# Minibinder variants against a TfoX N-terminal domain

The target was the TfoX N-terminal domain-containing protein from Candidatus Heimdallarchaeota archaeon.

Target sequence: MTGKWRKPSEDLMDLLATLLEPYNCLSRKMFGSLTYFINNNMMTGVHEDIIFLRLSEEDRENIKKEFPSVVHFEPLEGRKMREYVVLDEEIYRDIPTLEKWLEKAVSFVSSLSPKVPKQKKK

Starting binder, the first template: QRELSRKELYQIYRALRKKMRAEGFNENDEEYDAALAFDDDAAAEFFLYMALRKIMNFFGIGPEDLADVLASFLN

Structure prediction before any mutation:
């Protein structure tokens, strides 16, 4: 049954978790989306069958040169998140390529000012 | 037409959550509340969109309806 929302790919979640193991990331799963943080800045995650990835402006330009079909992450129709790009199967099927761009995301997000998680009162 | 602001989307989200709870659907309250509790602006934006998308699916509302939904709550 195809609906307006699909669950994240379990194989893709396992792949991302494996590749991010060497880094000091904290994961969070909400609304069926698995996301990863460094210093409480959101870096990457799995949404349905894609990986979204936070990159510097230079790296966003470079990945689009290498993969012209790359677009900004648009989790709600009409709402693009400028800092994030979409990695689809064209990219993540080649593990060394995915690792390259994950390393660039780790470097970029690690350079951002640390954030403090906010929690709603119980 | 015009792109609704993040604040306007938040208003829509809050109104729809209130309606959802009034209809007796309270089971995900902690997750919905946590969606808005991020200091990283990108995370807050993303989880607002995910929460809103889920609640829109619950009510059968598409993105094209959001301006009308907002207007209905501001009047």
């Amino acid at each position: 049954m195809t609906g307006k929302w699909r669950k994240p790919s379990e194989d893709l979640m396992d792949l991302l978790a494996t590749l991010l193991e060497p880094y000091n990331c904290l994961s969070r799963k909400m609304f069926g989306s698995l996301t990863y943080f460094i210093n409480n800045n959101m870096m990457t995650g799995v949404h349905e069958d894609i990986i979204f990835l936070r990159l510097s402006e230079e790296d966003r330009e470079n990945i689009k040169k290498e993969f012209p079909s790359v677009v900004h992450f648009e989790p709600l129709e009409g709402r693009k998140m400028r800092e994030y790009v979409v990695l689809d199967e064209e990219i993540y099927r080649d593990i060394p390529t995915l690792e390259k761009w994950l390393e660039k995301a780790v470097s970029f997000v690690s350079s951002l000012s640390p954030k403090v998680p906010k929690q709603k009162k119980k | 037409q015009r792109e609704l602001s993040r604040k306007e989307l938040y208003q829509i989200y809050r109104a729809l959550r209130k309606k959802m709870r009034a209809e007796g659907f309270n089971e995900n309250d902690e997750e919905y509340d946590a969606a808005l509790a991020f200091d990283d602006d990108a995370a807050a934006e993303f989880f607002l969109y995910m929460a809103l998308r889920k609640i829109m699916n619950f009510f059968g509302i598409g993105p094209e309806d959001l301006a009308d939904v907002l207007a209905s709550f501001l009047n």

All structures and binding changes described here were computed, and none was measured in a laboratory.

## The binder's N-terminus and helix 2

The variant p.Glu3His + p.Asp33Glu left predicted binding essentially unchanged, and the template stayed. In the binder's N-terminal loop, Glu3 had formed a salt bridge with target Arg79, which His3 replaced with a hydrogen bond. Binder position 33, in helix 2, had no steady contact with either side chain. The charge pair appeared dispensable.

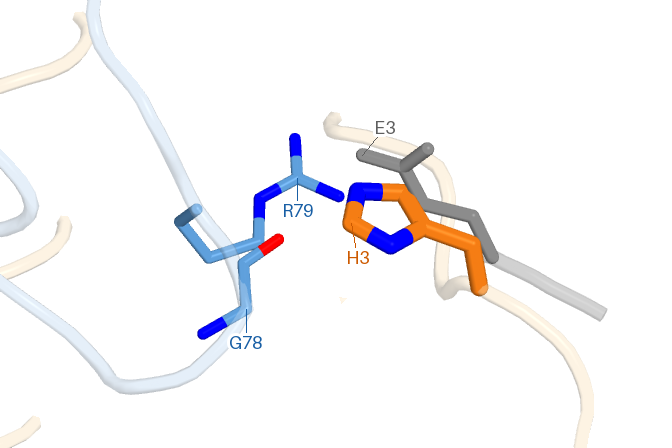
The p.Glu3His site near target Gly78 and Arg79, with the old side chain gray, the new one orange and target residues blue. The close-ups each come from a single predicted structure, whose polar contacts are dashed; the discussion ignores those that don't recur across predictions.

With p.Glu3Gln + p.Arg53Asn, the prediction was again level and the template was kept. Binder Gln3 lay against target Arg79 and hydrogen-bonded to the Gly78 backbone. In binder helix 3, Arg53 had reached target Lys4, Trp5, His47, Glu48, Pro75 and Leu76, whereas the shorter Asn53 kept only a hydrogen bond to the Pro75 backbone. The contacts did not explain why shedding so much cost so little.

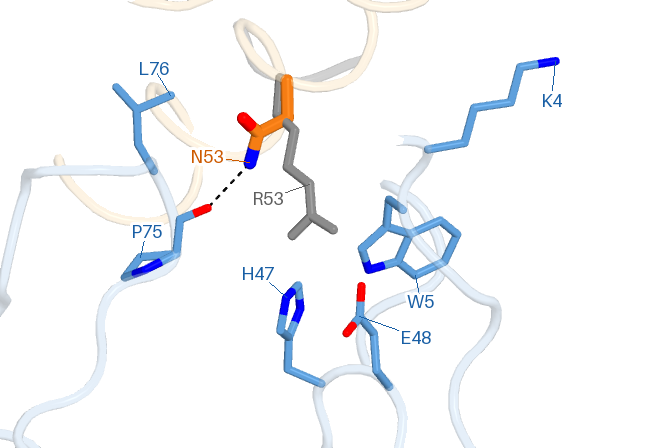
The p.Arg53Asn site with target Lys4, Trp5, His47, Glu48, Pro75 and Leu76.

A predicted gain came from p.Glu31Asp + p.Tyr32Phe + p.Asn57Glu, which became the template. In binder helix 2, Asp31 preserved the packing on target Met30 and Phe31 and the hydrogen bond to the latter's backbone. Binder Phe32 met the same target ring as tyrosine had, while Glu57 in helix 3 only grazed target Trp5. Removing a hydroxyl may have suited the nonpolar patch, but the similar contacts left the gain unexplained.

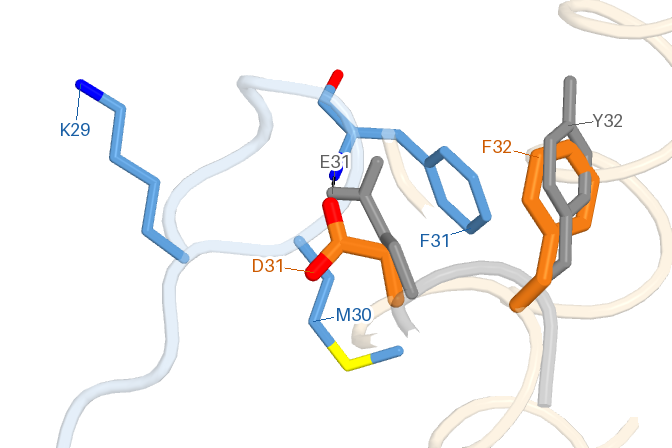
The p.Glu31Asp and p.Tyr32Phe sites beside target Lys29, Met30 and Phe31.

The combination p.Glu3Asp + p.Leu4Asn + p.Asp31Glu made no clear predicted difference and was not adopted. Binder positions 3 and 4 lost touch with the target, including a backbone hydrogen bond to Arg79, although binder Ser5 now bonded to that arginine. Restoring glutamate at binder position 31 preserved its contacts, suggesting that either acidic residue fitted there.

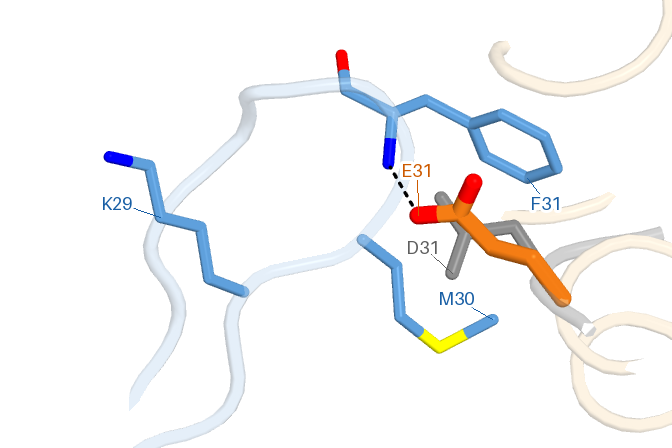
The p.Asp31Glu site beside target Lys29, Met30 and Phe31.

## Helix 3 and the loop before it

For p.Leu9Asp + p.Ala43Trp, the result was a predicted loss, so the template stood. In binder helix 1, Asp9 exchanged leucine's packing on target Arg79 for a salt bridge. Binder Ala43 had sat against target Phe37 and Met42, and tryptophan extended to Met30 and Thr35 as well. However, binder Ala34 and Phe38 came away from target Met30, so the large ring may have displaced its neighbours.

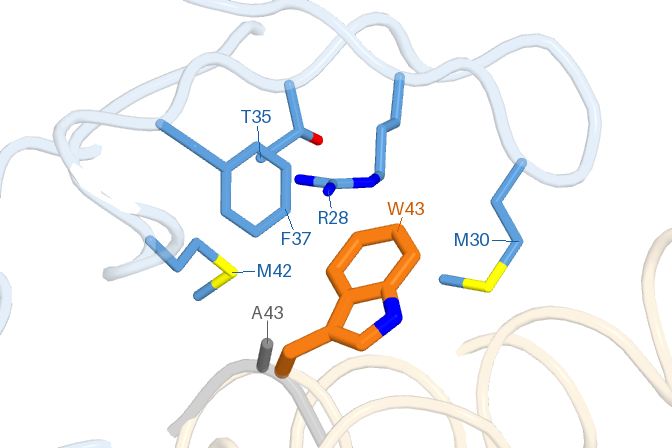
The p.Ala43Trp site among target Arg28, Met30, Thr35, Phe37 and Met42.

A large predicted loss ruled out p.Glu45Tyr + p.Arg53Tyr. Binder Tyr45 gave up glutamate's packing on target Met81 to pack on and hydrogen-bond with Arg79. Binder Tyr53 still touched target Trp5 but lost Leu76, the hydrogen bond to His47 and the salt bridge to Glu48. Since asparagine had been tolerated at position 53, the missing charge alone was an unlikely explanation; the bulk of either ring may have mattered.

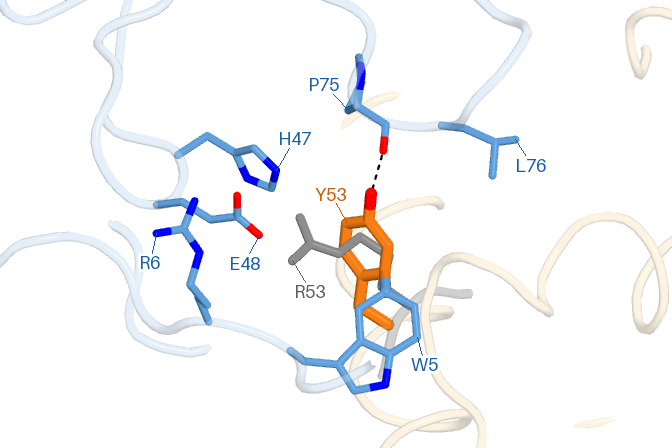
The p.Arg53Tyr site with target Trp5, Arg6, His47, Glu48, Pro75 and Leu76.

Next, p.Asp39Trp + p.Phe46Met gave a predicted loss and was dropped. In the binder loop before helix 3, Asp39 had packed on target Lys115 and Val116 and hydrogen-bonded to the Val116 backbone; tryptophan lay against Arg28 and Pro117 instead. Binder Met46 retained target Met42, Phe52, Phe73 and Met81 but no longer reached Thr35 or Pro75. A flexible chain probably filled this largely hydrophobic pocket less well than a ring, though either substitution could have been responsible.

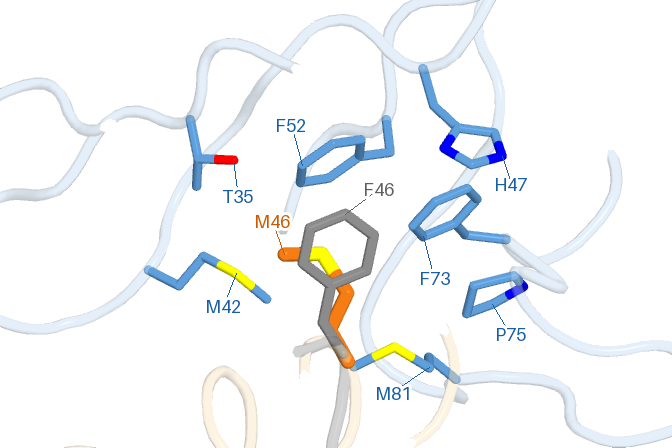
The p.Phe46Met site among target Thr35, Met42, His47, Phe52, Phe73, Pro75 and Met81.

The variant p.Ala37Glu + p.Ala43Ile + p.Arg53Lys was discarded after a steep predicted loss. Binder Glu37 touched target Lys120 but lacked alanine's backbone hydrogen bond to Lys118, and binder Ile43 merely brushed target Phe37, Asn40 and Met42. Binder Lys53 preserved the polar links to target His47 and Glu48 while losing Trp5 and Leu76. Nearby binder Asp39 and Asp40 also lost contacts, consistent with a branched residue at position 43 prying the loop away.

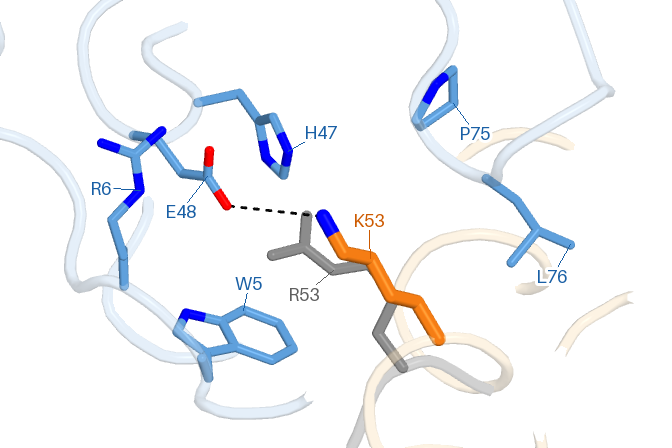
The p.Arg53Lys site with target Trp5, Arg6, His47, Glu48, Pro75 and Leu76.

Likewise, p.Asp39Val + p.Ala43Leu produced a large predicted loss and was set aside. Neither new side chain held a steady target contact, and binder Ala37 and Phe38 lost their links to target Lys118 and Arg28, respectively. Valine could not reproduce aspartate's side-chain hydrogen bonding, and leucine may have been too large for the space beside target Phe37 and Met42.

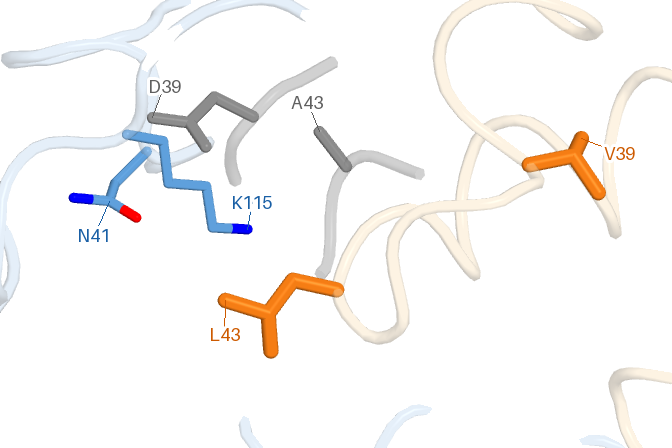
The p.Asp39Val and p.Ala43Leu sites with target Asn41 and Lys115, the old binder laid onto the new pose.

Predicted binding fell sharply with p.Ala43Val + p.Arg53Met, leaving the template in place. Binder Val43 kept only target Met42, and binder Met53 only target Trp5. Binder Asp40 also lost its packing on target Asn41, its hydrogen bond to the Met42 backbone and its salt bridge to Arg54. Every enlargement of binder Ala43 had now accompanied a loss, suggesting a tight site, although none was tested alone.

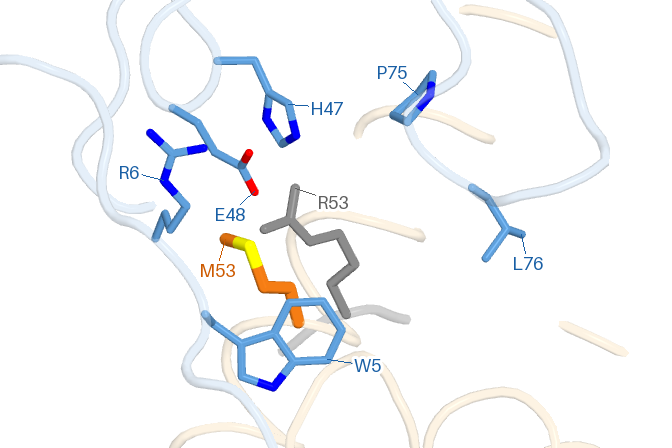
The p.Arg53Met site with target Trp5, Arg6, His47, Glu48, Pro75 and Leu76.

The pair p.Ala37Asp + p.Ala42Gly brought a predicted gain and became the template. Binder Asp37 packed on target Lys118 in place of the backbone hydrogen bond, putting an acid beside a lysine-rich tail. In binder helix 3, Gly42 only skimmed target Tyr84, on which alanine had packed. Elsewhere, binder Glu45 gained a salt bridge to target Arg79 and binder Leu9 reached target Leu76. Removing the methyl may have let the helix settle differently, but neither substitution could be credited separately.

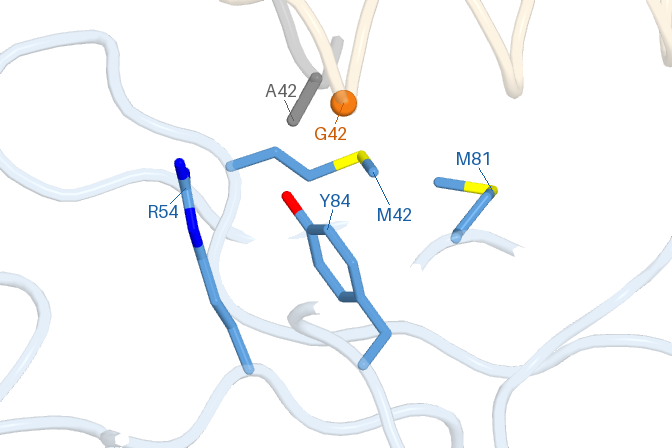
The p.Ala42Gly site near target Met42, Arg54, Met81 and Tyr84.

## Helix 1 and the surroundings of helix 2

For p.Leu9Gln + p.Asn28Tyr + p.Leu36Glu, the predicted loss was large, and the template was retained. Binder Gln9 hydrogen-bonded to target Arg79 but lost leucine's packing on Leu76, as did binder Leu70. In the binder's loops, Tyr28 lacked asparagine's faint contact with target Phe31, and Glu36 barely reached target Lys118. Together with the earlier aspartate variant, this hinted that binder position 9 preferred a hydrophobic side chain.

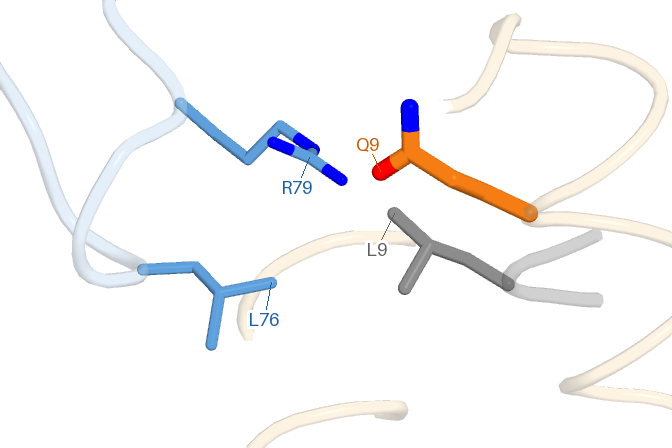
The p.Leu9Gln site beside target Leu76 and Arg79.

Though chemically conservative, p.Asp39Glu + p.Ile55Leu gave a predicted loss and was not kept. Binder Glu39 maintained aspartate's contacts with target Lys115 and the Val116 backbone, and binder position 55 in helix 3 had no steady contact before or after. The salt bridge from binder Glu45 to target Arg79 disappeared, but other contacts formed, leaving the cause unclear.

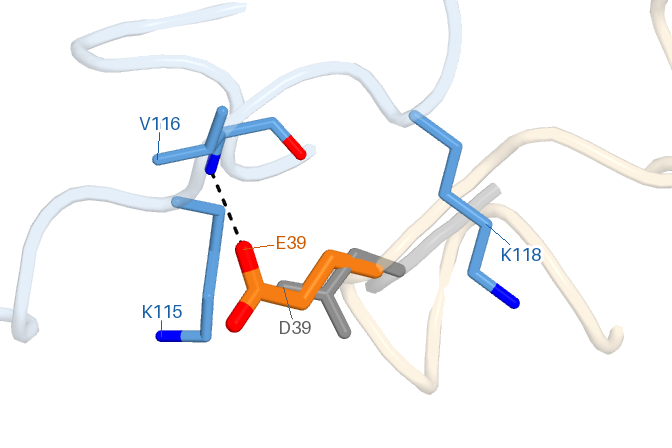
The p.Asp39Glu site near target Lys115, Val116 and Lys118.

The variant p.Ala35Val + p.Leu36Glu yielded a predicted gain and took over as template. In binder helix 2, Val35 packed on target Phe31, which alanine had scarcely touched, while binder position 36 still had no steady contact. Binder Asn28 also settled on target Phe31, and binder Asp37 recovered the backbone hydrogen bond to target Lys118. Better nonpolar coverage of the ring was a plausible reason, though the glutamate may have contributed.

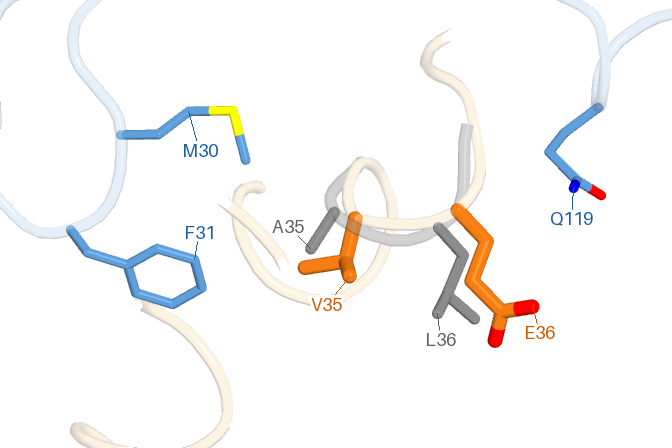
The p.Ala35Val and p.Leu36Glu sites with target Met30, Phe31 and Gln119.

## Along helix 3 and into helix 4

A predicted loss followed p.Asp39Glu + p.Tyr49Leu + p.Ile61Leu, so the template held. Binder Glu39 kept its hydrogen bond but stopped packing on target Val116. Binder Leu49 stayed on target Pro75 and Leu76, exchanging tyrosine's contact with His47 for Arg79. In the loop after binder helix 3, Leu61 lacked isoleucine's backbone hydrogen bond to target Trp5. Both variants with Glu39 had fared worse, so its extra length may have been unfavourable.

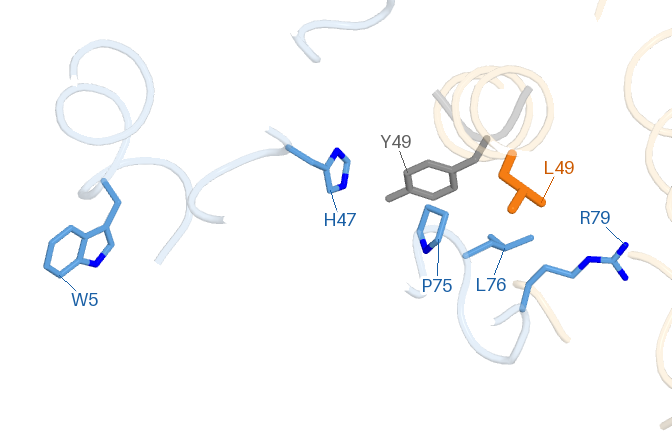
The p.Tyr49Leu site with target Trp5, His47, Pro75, Leu76 and Arg79.

With p.Arg53Glu + p.Pro63Phe + p.Glu64Phe, a predicted loss again left the template unchanged. Binder Glu53 still packed on target Trp5 but lost the hydrogen bond to the Arg6 backbone and the salt bridge to Glu48, whose charge it now shared. In binder helix 4, Pro63 had rested on target Gly3, Lys4 and Trp5, whereas Phe63 lay on Leu76; position 64 remained marginal. Charge repulsion and a looser hold on the target's N-terminus were both possible causes.

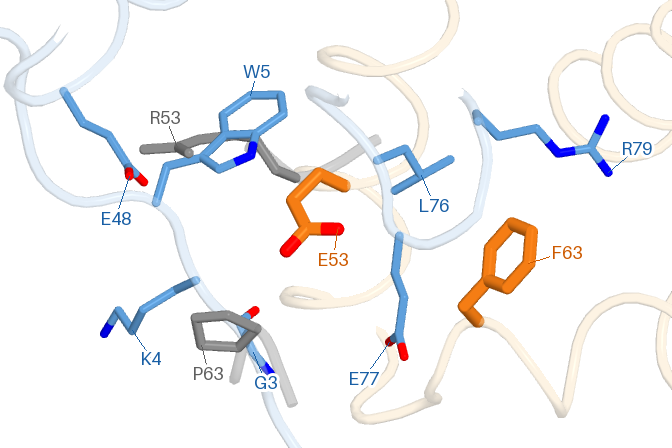
The p.Arg53Glu and p.Pro63Phe sites with target Gly3, Lys4, Trp5, Glu48, Leu76, Glu77 and Arg79.

The variant p.Asp40Phe + p.Gly42Pro + p.Tyr49Pro was rejected with a large predicted loss. The binder could not be placed reliably, so no new contacts could be read. Phenylalanine removed the charge that had paired binder Asp40 with target Arg54. The prolines, lacking backbone amide hydrogens, may have distorted binder helix 3, where Tyr49 had packed on target His47, Pro75 and Leu76.

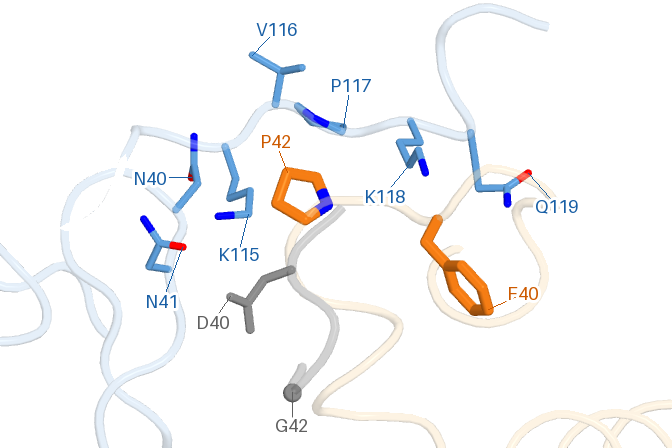
The p.Asp40Phe and p.Gly42Pro sites near target Asn40, Asn41 and Lys115 to Gln119, the variant laid onto the earlier design's pose.

## What the target wants from a binder

The best design carried p.Glu31Asp + p.Tyr32Phe + p.Ala35Val + p.Leu36Glu + p.Ala37Asp + p.Ala42Gly + p.Asn57Glu. It showed a large predicted gain over the start, with a confidently modelled interface.

Final binder sequence: QRELSRKELYQIYRALRKKMRAEGFNENDEDFDAVEDFDDDGAAEFFLYMALRKIMEFFGIGPEDLADVLASFLN

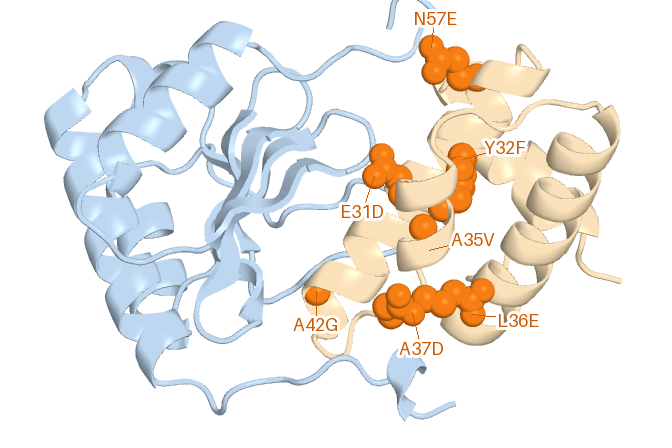
The final complex, with the target pale blue, the binder pale orange and side chains that differ from the start as orange spheres.

The predictions favoured a hydrophobic centre. Binder Phe32, Val35, Met50 and Ala51 surrounded target Phe31, binder Phe38 and Phe47 covered target Met30, and binder Phe46 filled the pocket around target Met42, Phe52 and Phe73. Binder Leu9 and Tyr49 packed on target Leu76, and binder Pro63 on target Trp5. Small residues were favoured at binder positions 42 and 43.

Around that centre, the preferred design used acidic side chains: binder Asp39 at the target Val116 backbone, binder Asp40 at target Arg54 and binder Glu45 at target Arg79. Binder Arg53 paired with target Glu48, although asparagine was tolerated early on, and binder position 3 was permissive.

With the caveat that substitutions were always tested in groups, the predictions argued against enlarging binder Ala43, replacing Asp39, making Leu9 polar or putting prolines in helix 3.